# Fitting a minibinder to a helix on a bacterial enzyme

The surface this binder covers is one face of a helix, where small alanines lie among larger hydrophobic side chains, with charged residues toward one end. It belongs to a bacterial pyridoxal phosphate-dependent enzyme of the aminotransferase class I/II fold, and the sequence used may be only part of that protein.

Target: ATLAAALRAIEVLKEEPQRAQNLQHNVEFFLNALHAEGVEAYSPTAIIPIIIGDEQSALQVADELLANGVLAPAIRYPTVAKGTARLRVALMATHTEAELSQTAKLIGAAIRKYKK

Starting minibinder, 79 residues: SMTLWERAKVLSRRIATLQRTKRASYSPANKAKFDRARSLIKDLMGLMKEDPNLAENYPALVTEALDGIESAVRELEAA

Predicted starting complex, target first:
């Protein structure tokens, strides 16, 4: 056993619990950022559904987000019930607060642009 | 038997004793070894305080960390 081995073990221990803590923080931060943009959303997990309702609107929002570098695909009938189309946002532990804040702003703007 | 947390506390106490009694007289190489051991035990204990289940969930990794730190502490005690 060596100090080098101890360092490697501690680095691994930091990454696993830190990754879980960072992901939990990012979910809370992103939900708050969405709410600040007038977007209602909730999830107990890192997969955040954002209900749009209208299928055409969800597709237009998803397309605009993708054009701005945000991957948030539209999920619609038959995967979900008609009239409940939504965006699916998958968060990662490595997302920064600046990235999440920017993404929430883009989502809010796109929803306002295409809502009926 | 001694828990991994109790083992960490014992190592931290041994390092504190070396700080008071021997560090000033160590060679530069042994001062560096001491400083690295002290930093690593502080990091490990900090992680264990933040996650009380860390040792339960990752016993092999916590043990490997403690073993490496203890090996260095034994060398420093003998120096």
């Amino acid at each position: 056993a060596t100090l080098a081995a101890a360092l490697r073990a501690i680095e691994v221990l930091k990454e696993e619990p830190q990754r879980a803590q960072n992901l939990q923080h990012n979910v809370e931060f992103f939900l708050n950022a969405l709410h600040a943009e007038g977007v209602e959303a909730y999830s107990p997990t890192a997969i955040i559904p954002i209900i749009i309702g209208d299928e055409q609107s969800a597709l237009q929002v998803a397309d605009e987000l993708l054009a701005n570098g945000v991957l948030a695909p539209a999920i619609r009938y038959p995967t979900v019930a008609k009239g409940t189309a939504r965006l699916r946002v998958a968060l990662m532990a490595t997302h920064t607060e600046a990235e999440l804040s920017q993404t929430a702003k883009l989502i809010g703007a796109a929803i306002r642009k295409y809502k009926k | 038997s001694m828990t991994l947390w109790e083992r960490a506390k014992v190592l931290s106490r041994r390092i504190a004793t070396l700080q008071r009694t021997k560090r000033a007289s160590y060679s530069p190489a042994n001062k560096a070894k001491f400083d690295r051991a002290r930093s690593l035990i502080k990091d490990l204990m900090g992680l264990m305080k933040e996650d009380p289940n860390l040792a339960e969930n990752y016993p092999a990794l916590v043990t490997e960390a403690l073993d490496g730190i203890e090996s260095a502490v034994r060398e420093l005690e003998a120096a």

Every structure and outcome here is predicted by computer, and none has been measured.

At the start, the binder's second helix lays Leu40, Leu44 and Leu47 along target Leu3, Leu7, Ile10, Leu13 and Lys14, while binder Asp43 forms a salt bridge with that lysine. A loop covers target Leu13, and the third helix runs back toward the target's N-terminus. Each variant is compared with its parent, the best design so far, and all substitutions are in the binder.

## 1. p.Ala37Val and p.Leu40Asn

In the second helix, Ala37 grazes target Leu3, while Leu40 rests against Leu3, Leu7 and Ile10. The variant ranks lower and is dropped. It has no reliable placement on the target. A polar amide probably suits this greasy patch poorly, though the valine may also contribute.

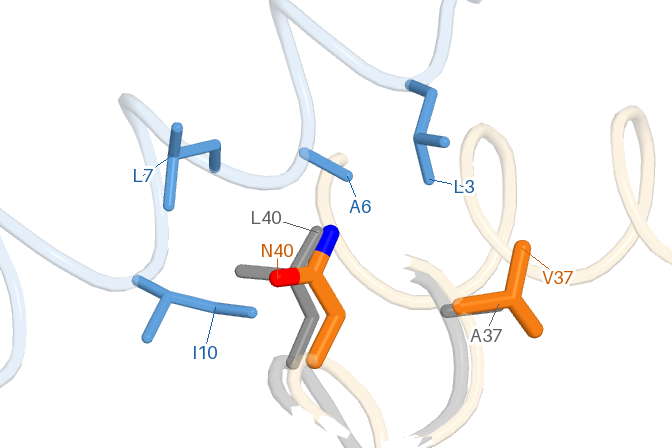
p.Leu40Asn and p.Ala37Val, with old side chains in gray, new ones in orange, and target Leu3, Ala6, Leu7 and Ile10 in blue. Dashes in these pictures mark polar contacts in a single prediction; the discussion ignores those that don't recur across predictions.

## 2. p.Glu64Gln

Glu64, in the third helix, lies against target Ala9. Swapping its carboxylate for an amide is predicted to be tolerated, with no real change in rank, so the parent stays. Gln64 hydrogen-bonds to the backbone of target Ala5 and touches Ala5, Ala9 and Thr45. Binder Tyr58 also reaches target Ala20 and Gln21, and binder Pro59 meets Gln24, yet these extra contacts bring no advantage.

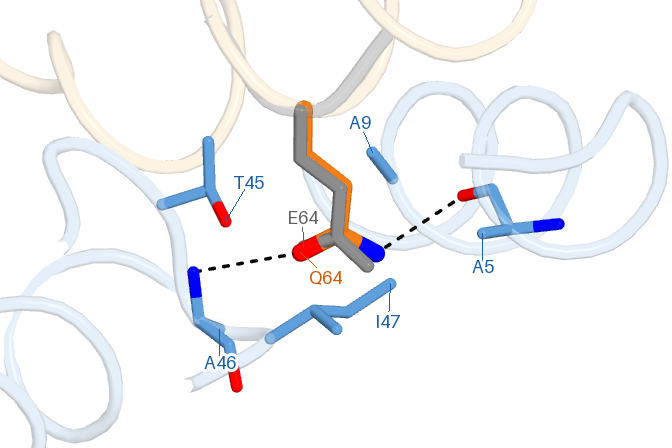
p.Glu64Gln near target Ala5, Ala9 and Thr45, with the old binder laid onto the new pose.

## 3. p.Ala72Val

Farther along the third helix, Ala72 touches target Leu3. With valine here, the modelled interface deteriorates, and the parent is retained. The binder's position becomes uncertain. A branched side chain may be awkward in this particular parent, but no contacts are available to confirm that.

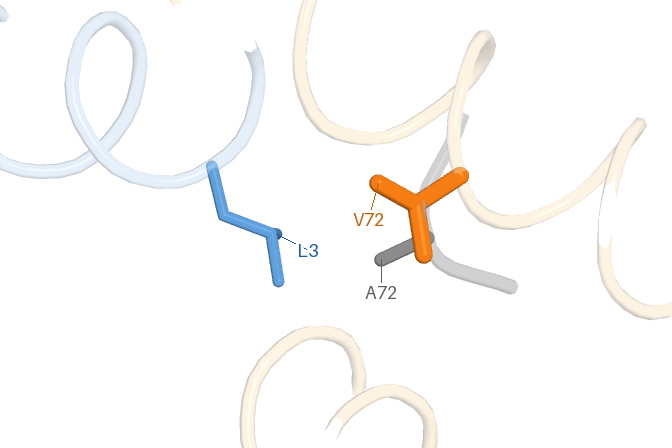
p.Ala72Val beside target Leu3.

## 4. p.Ala37Gln and p.Leu61Phe

Ala37 lies at the fringe of target Leu3, while Leu61, in the third helix, nestles among target Ala9, Val12 and Leu13. This pair ranks far lower and is discarded. No dependable complex emerges. A rigid aromatic ring may not fit where leucine does, although its effect cannot be separated from the glutamine's.

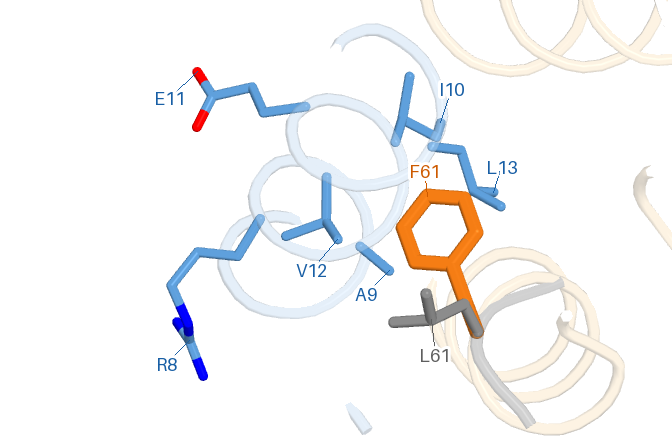
p.Leu61Phe near target Ala9, Val12 and Leu13, with the variant laid onto the parent's pose.

## 5. p.Leu44Phe and p.Tyr58Arg

Leu44 in the second helix contacts target Ile10, and Tyr58 in the loop leans on target Leu13 and Glu16. The modelled interaction gets weaker, so neither substitution is kept. The variant cannot be placed with confidence. Crowding at Ile10 and a new charge beside Leu13 are both plausible causes.

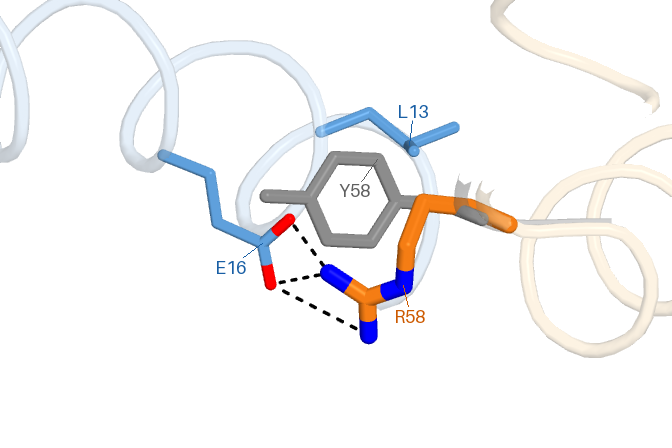
p.Tyr58Arg with target Leu13 and Glu16.

## 6. p.Ala65Phe and p.Ile69Leu

On the third helix, Ala65 sits against target Ile10, and Ile69 only brushes target Leu3 and Ala6. Together the substitutions are predicted to be damaging, and the parent stands. The bound arrangement is unresolved. Phenylalanine may need more room than the helices leave between them, though the leucine could share responsibility.

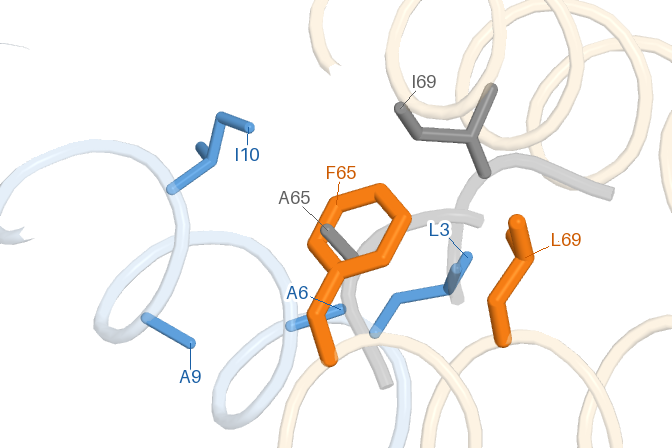
p.Ala65Phe and p.Ile69Leu with target Leu3, Ala6, Ala9 and Ile10.

## 7. p.Glu50Asp

Glu50, late in the second helix, makes no consistent contact with the target. The variant ranks about level with the parent and is not adopted. Aspartate makes no lasting contact either, so shortening this side chain while keeping its charge probably matters little.

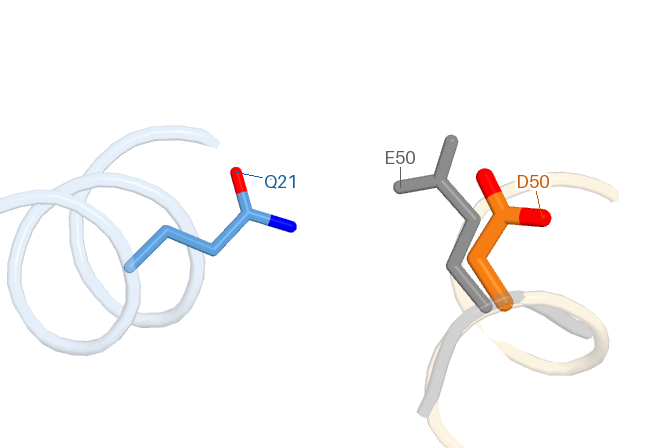
p.Glu50Asp, shown with target Gln21.

## 8. p.Asp67Leu

Asp67, in the third helix, just skims target Ala1. The modelled interface improves, and this variant becomes the parent. Leu67 itself only brushes target Ala1 and Thr45, but binder Tyr58 gains target Ala20 and Gln21, and binder Pro59 gains Gln24. Those same gains did not lift variant 2, so they cannot be the whole explanation. Removing a charge, or leucine's greater preference for helices, may help.

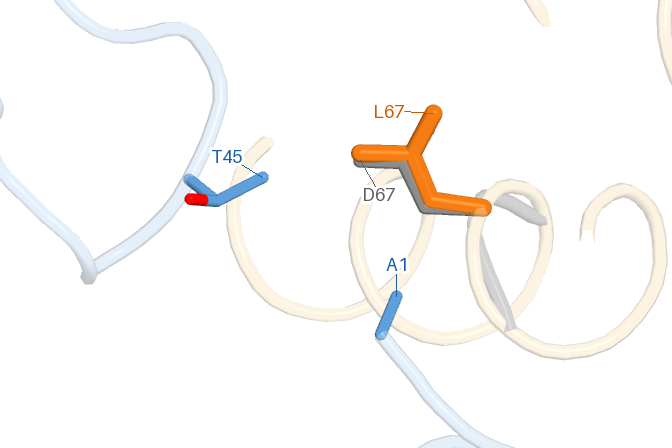
p.Asp67Leu near target Ala1 and Thr45, with the old binder laid onto the new pose.

## 9. p.Arg36Glu and p.Ala72Val

Arg36 in the second helix and Ala72 in the third both touch target Leu3. This combination ranks higher, and both substitutions are carried forward. Glu36 and Val72 still touch Leu3, so the contacts leave the gain unexplained. Since the same valine ranked lower in variant 3, either the charge reversal outweighs it or it fits better alongside Glu36 and Leu67.

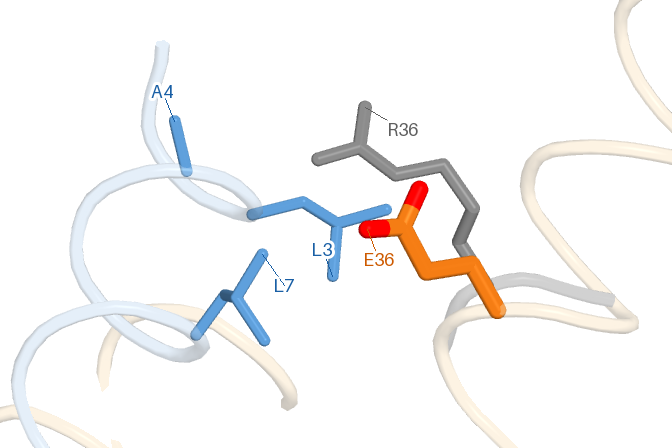
p.Arg36Glu with target Leu3, Ala4 and Leu7.

## 10. p.Glu64Gln

Glu64 still lies against target Ala9 in the new parent. This time the modelled interaction gets much weaker, and glutamate stays. Gln64 hydrogen-bonds to the backbones of target Ala5 and Ala46 and touches Ala5, Ala9 and Thr45, none of which explains the drop. Comparison with variant 2 suggests that its effect depends on the rest of the binder.

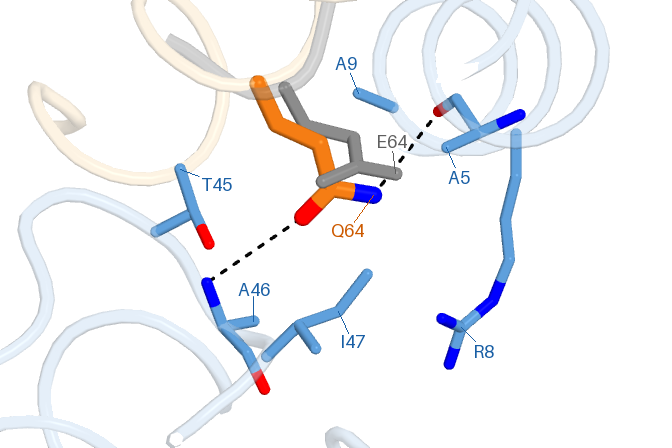
p.Glu64Gln among target Ala5, Ala9, Thr45 and Ala46.

## 11. p.Ala60Glu

Near the start of the third helix, Ala60 makes a backbone hydrogen bond to target Gln24 and rests on Thr45. The substitution is predicted to be severely damaging and is rejected. No trustworthy pose remains. Such a close backbone approach probably leaves little room for a long, charged side chain.

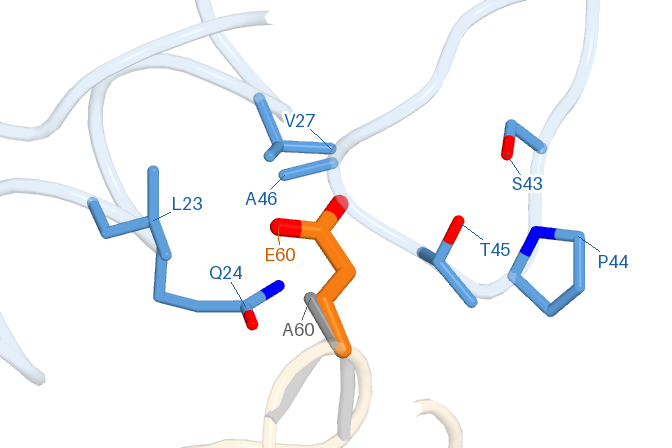
p.Ala60Glu near target Gln24, Val27, Pro44 and Thr45, with the variant laid onto the parent's pose.

## 12. p.Glu36Arg and p.Lys49Gly

Glu36, which touches target Leu3, reverts to arginine, while Lys49, in the same helix and without a steady target partner, becomes glycine. The modelled interface deteriorates sharply, leaving the parent in place. The binder's placement is unreliable. The result fits a preference for glutamate at position 36, but glycine could also destabilize the helix.

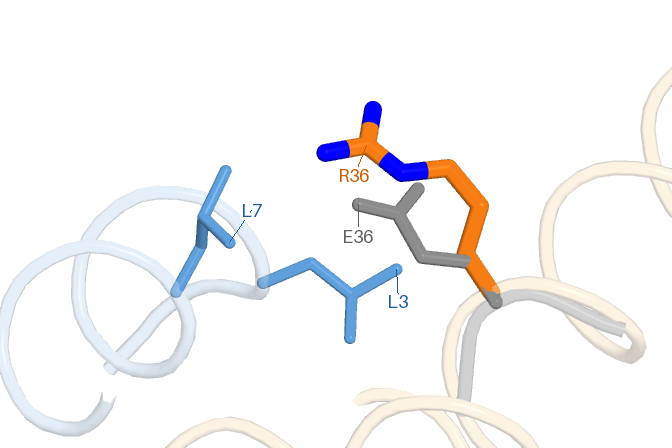
p.Glu36Arg beside target Leu3 and Leu7.

## 13. p.Tyr58Asn

In the loop, Tyr58 now lies across target Leu13, Ala20 and Gln21. Asparagine is predicted to be advantageous and joins the parent. Asn58 keeps the Leu13 contact and hydrogen-bonds to Gln21, which also gains a backbone hydrogen bond with binder Asn57. The smaller amide may let the loop settle against this polar edge of the site.

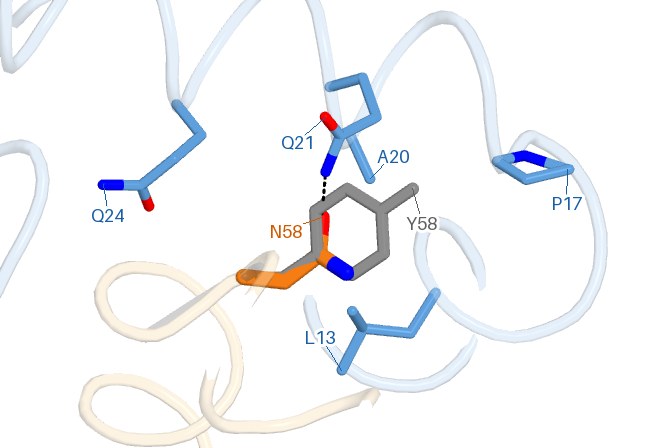
p.Tyr58Asn with target Leu13, Ala20 and Gln21.

## 14. p.Gly68Lys

Gly68, in the third helix, makes only glancing contact with target Thr2, Leu3 and Ala6. The lysine variant ranks lower and is set aside. Lys68 lies against target Thr2, Ala5 and Ala6, and binder Leu40 and Val72 pick up Leu3 and Thr2 respectively, but binder Glu64 loses Ala9. The added bulk may shift the helix out of a better fit.

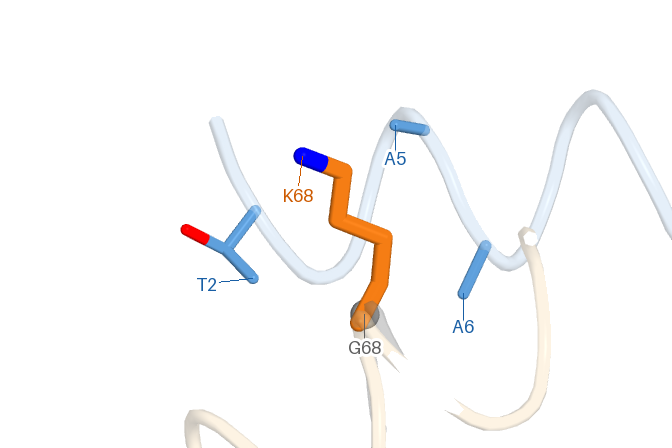
p.Gly68Lys with target Thr2, Ala5 and Ala6.

## 15. p.Ala65Met

Ala65 still faces target Ile10. With methionine, the modelled interaction gets far weaker, so alanine remains. No convincing complex is predicted. This single change, together with the phenylalanine in variant 6, suggests that the space is too tight for a large side chain, even a flexible hydrophobic one.

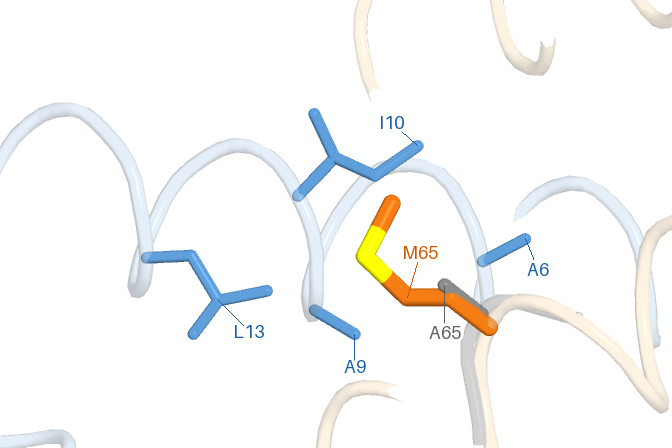
p.Ala65Met near target Ala6, Ala9, Ile10 and Leu13, with the variant laid onto the parent's pose.

## 16. p.Glu36Asp and p.Glu64Asp

Two glutamates each lose a methylene group: Glu36, on target Leu3, and Glu64, on target Ala9. The modelled interface deteriorates, and neither change is retained. Asp36 keeps Leu3, which binder Leu40 also picks up, while Asp64 trades Ala9 for target Thr45. Charge is unchanged, so shorter reach or aspartate's poorer fit in helices is the likely cost, at either position or both.

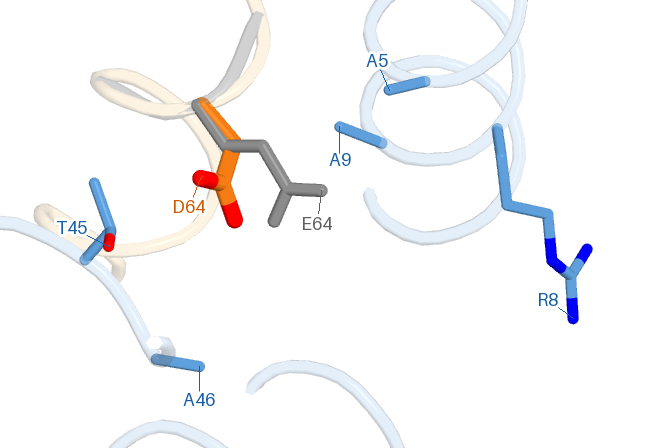
p.Glu64Asp with target Ala5, Ala9 and Thr45.

## 17. p.Leu47Gly

Leu47, in the second helix, lies along target Lys14. Removing its side chain is predicted to be damaging, and the parent is kept. Gly47 has no stable target contact. Lost packing against the lysine's hydrocarbon stem and a floppier helix may both contribute.

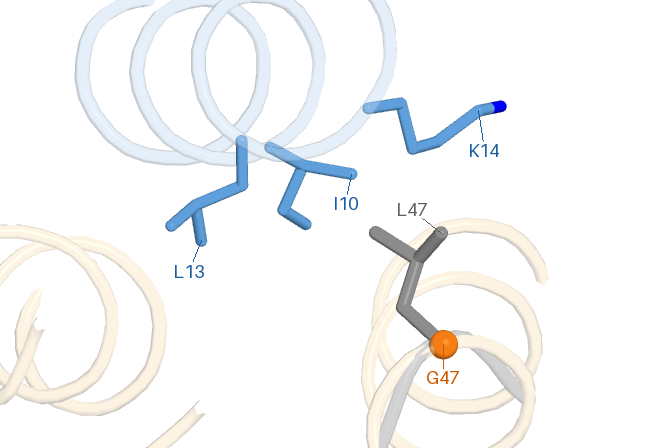
p.Leu47Gly with target Ile10, Leu13 and Lys14.

## The final design

The best design is variant 13, which ranks far higher than the start. It carries p.Arg36Glu, p.Tyr58Asn, p.Asp67Leu and p.Ala72Val, and its interface is predicted with confidence.

Final sequence: SMTLWERAKVLSRRIATLQRTKRASYSPANKAKFDEARSLIKDLMGLMKEDPNLAENNPALVTEALLGIESVVRELEAA

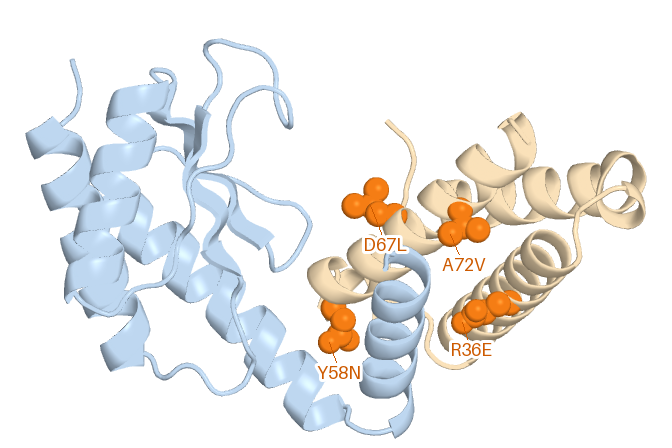
The whole final complex, with the target in pale blue, the binder in pale orange and side chains that differ from the start as orange spheres.

## What this target wants from a binder

The predictions favor aliphatic side chains along the target's hydrophobic stripe. Binder Leu40 and Leu44 cover target Ile10, Leu47 lies on Lys14, and Leu54, Leu61 and Val62 surround Leu13, with Leu61 also reaching Ala9, Val12, Ala20 and Leu23. Where the third helix runs close to the target, small residues are preferred: Ala60, Ala65 and Gly68.

At the edges, the models favor binder Asn58 hydrogen-bonding to target Gln21, leucine over aspartate at position 67, and glutamate at position 64. Binder Glu36 and Val72, flanking target Leu3, are supported only as a pair.

The predictions argue against bulk at the small positions and against stripping away Leu47. Less certainly, because other substitutions accompanied them, they disfavor aromatic rings at positions 44 and 61 and a polar residue at 40. Extra contacts alone do not ensure a higher rank, and a substitution is worth reassessing whenever the parent changes.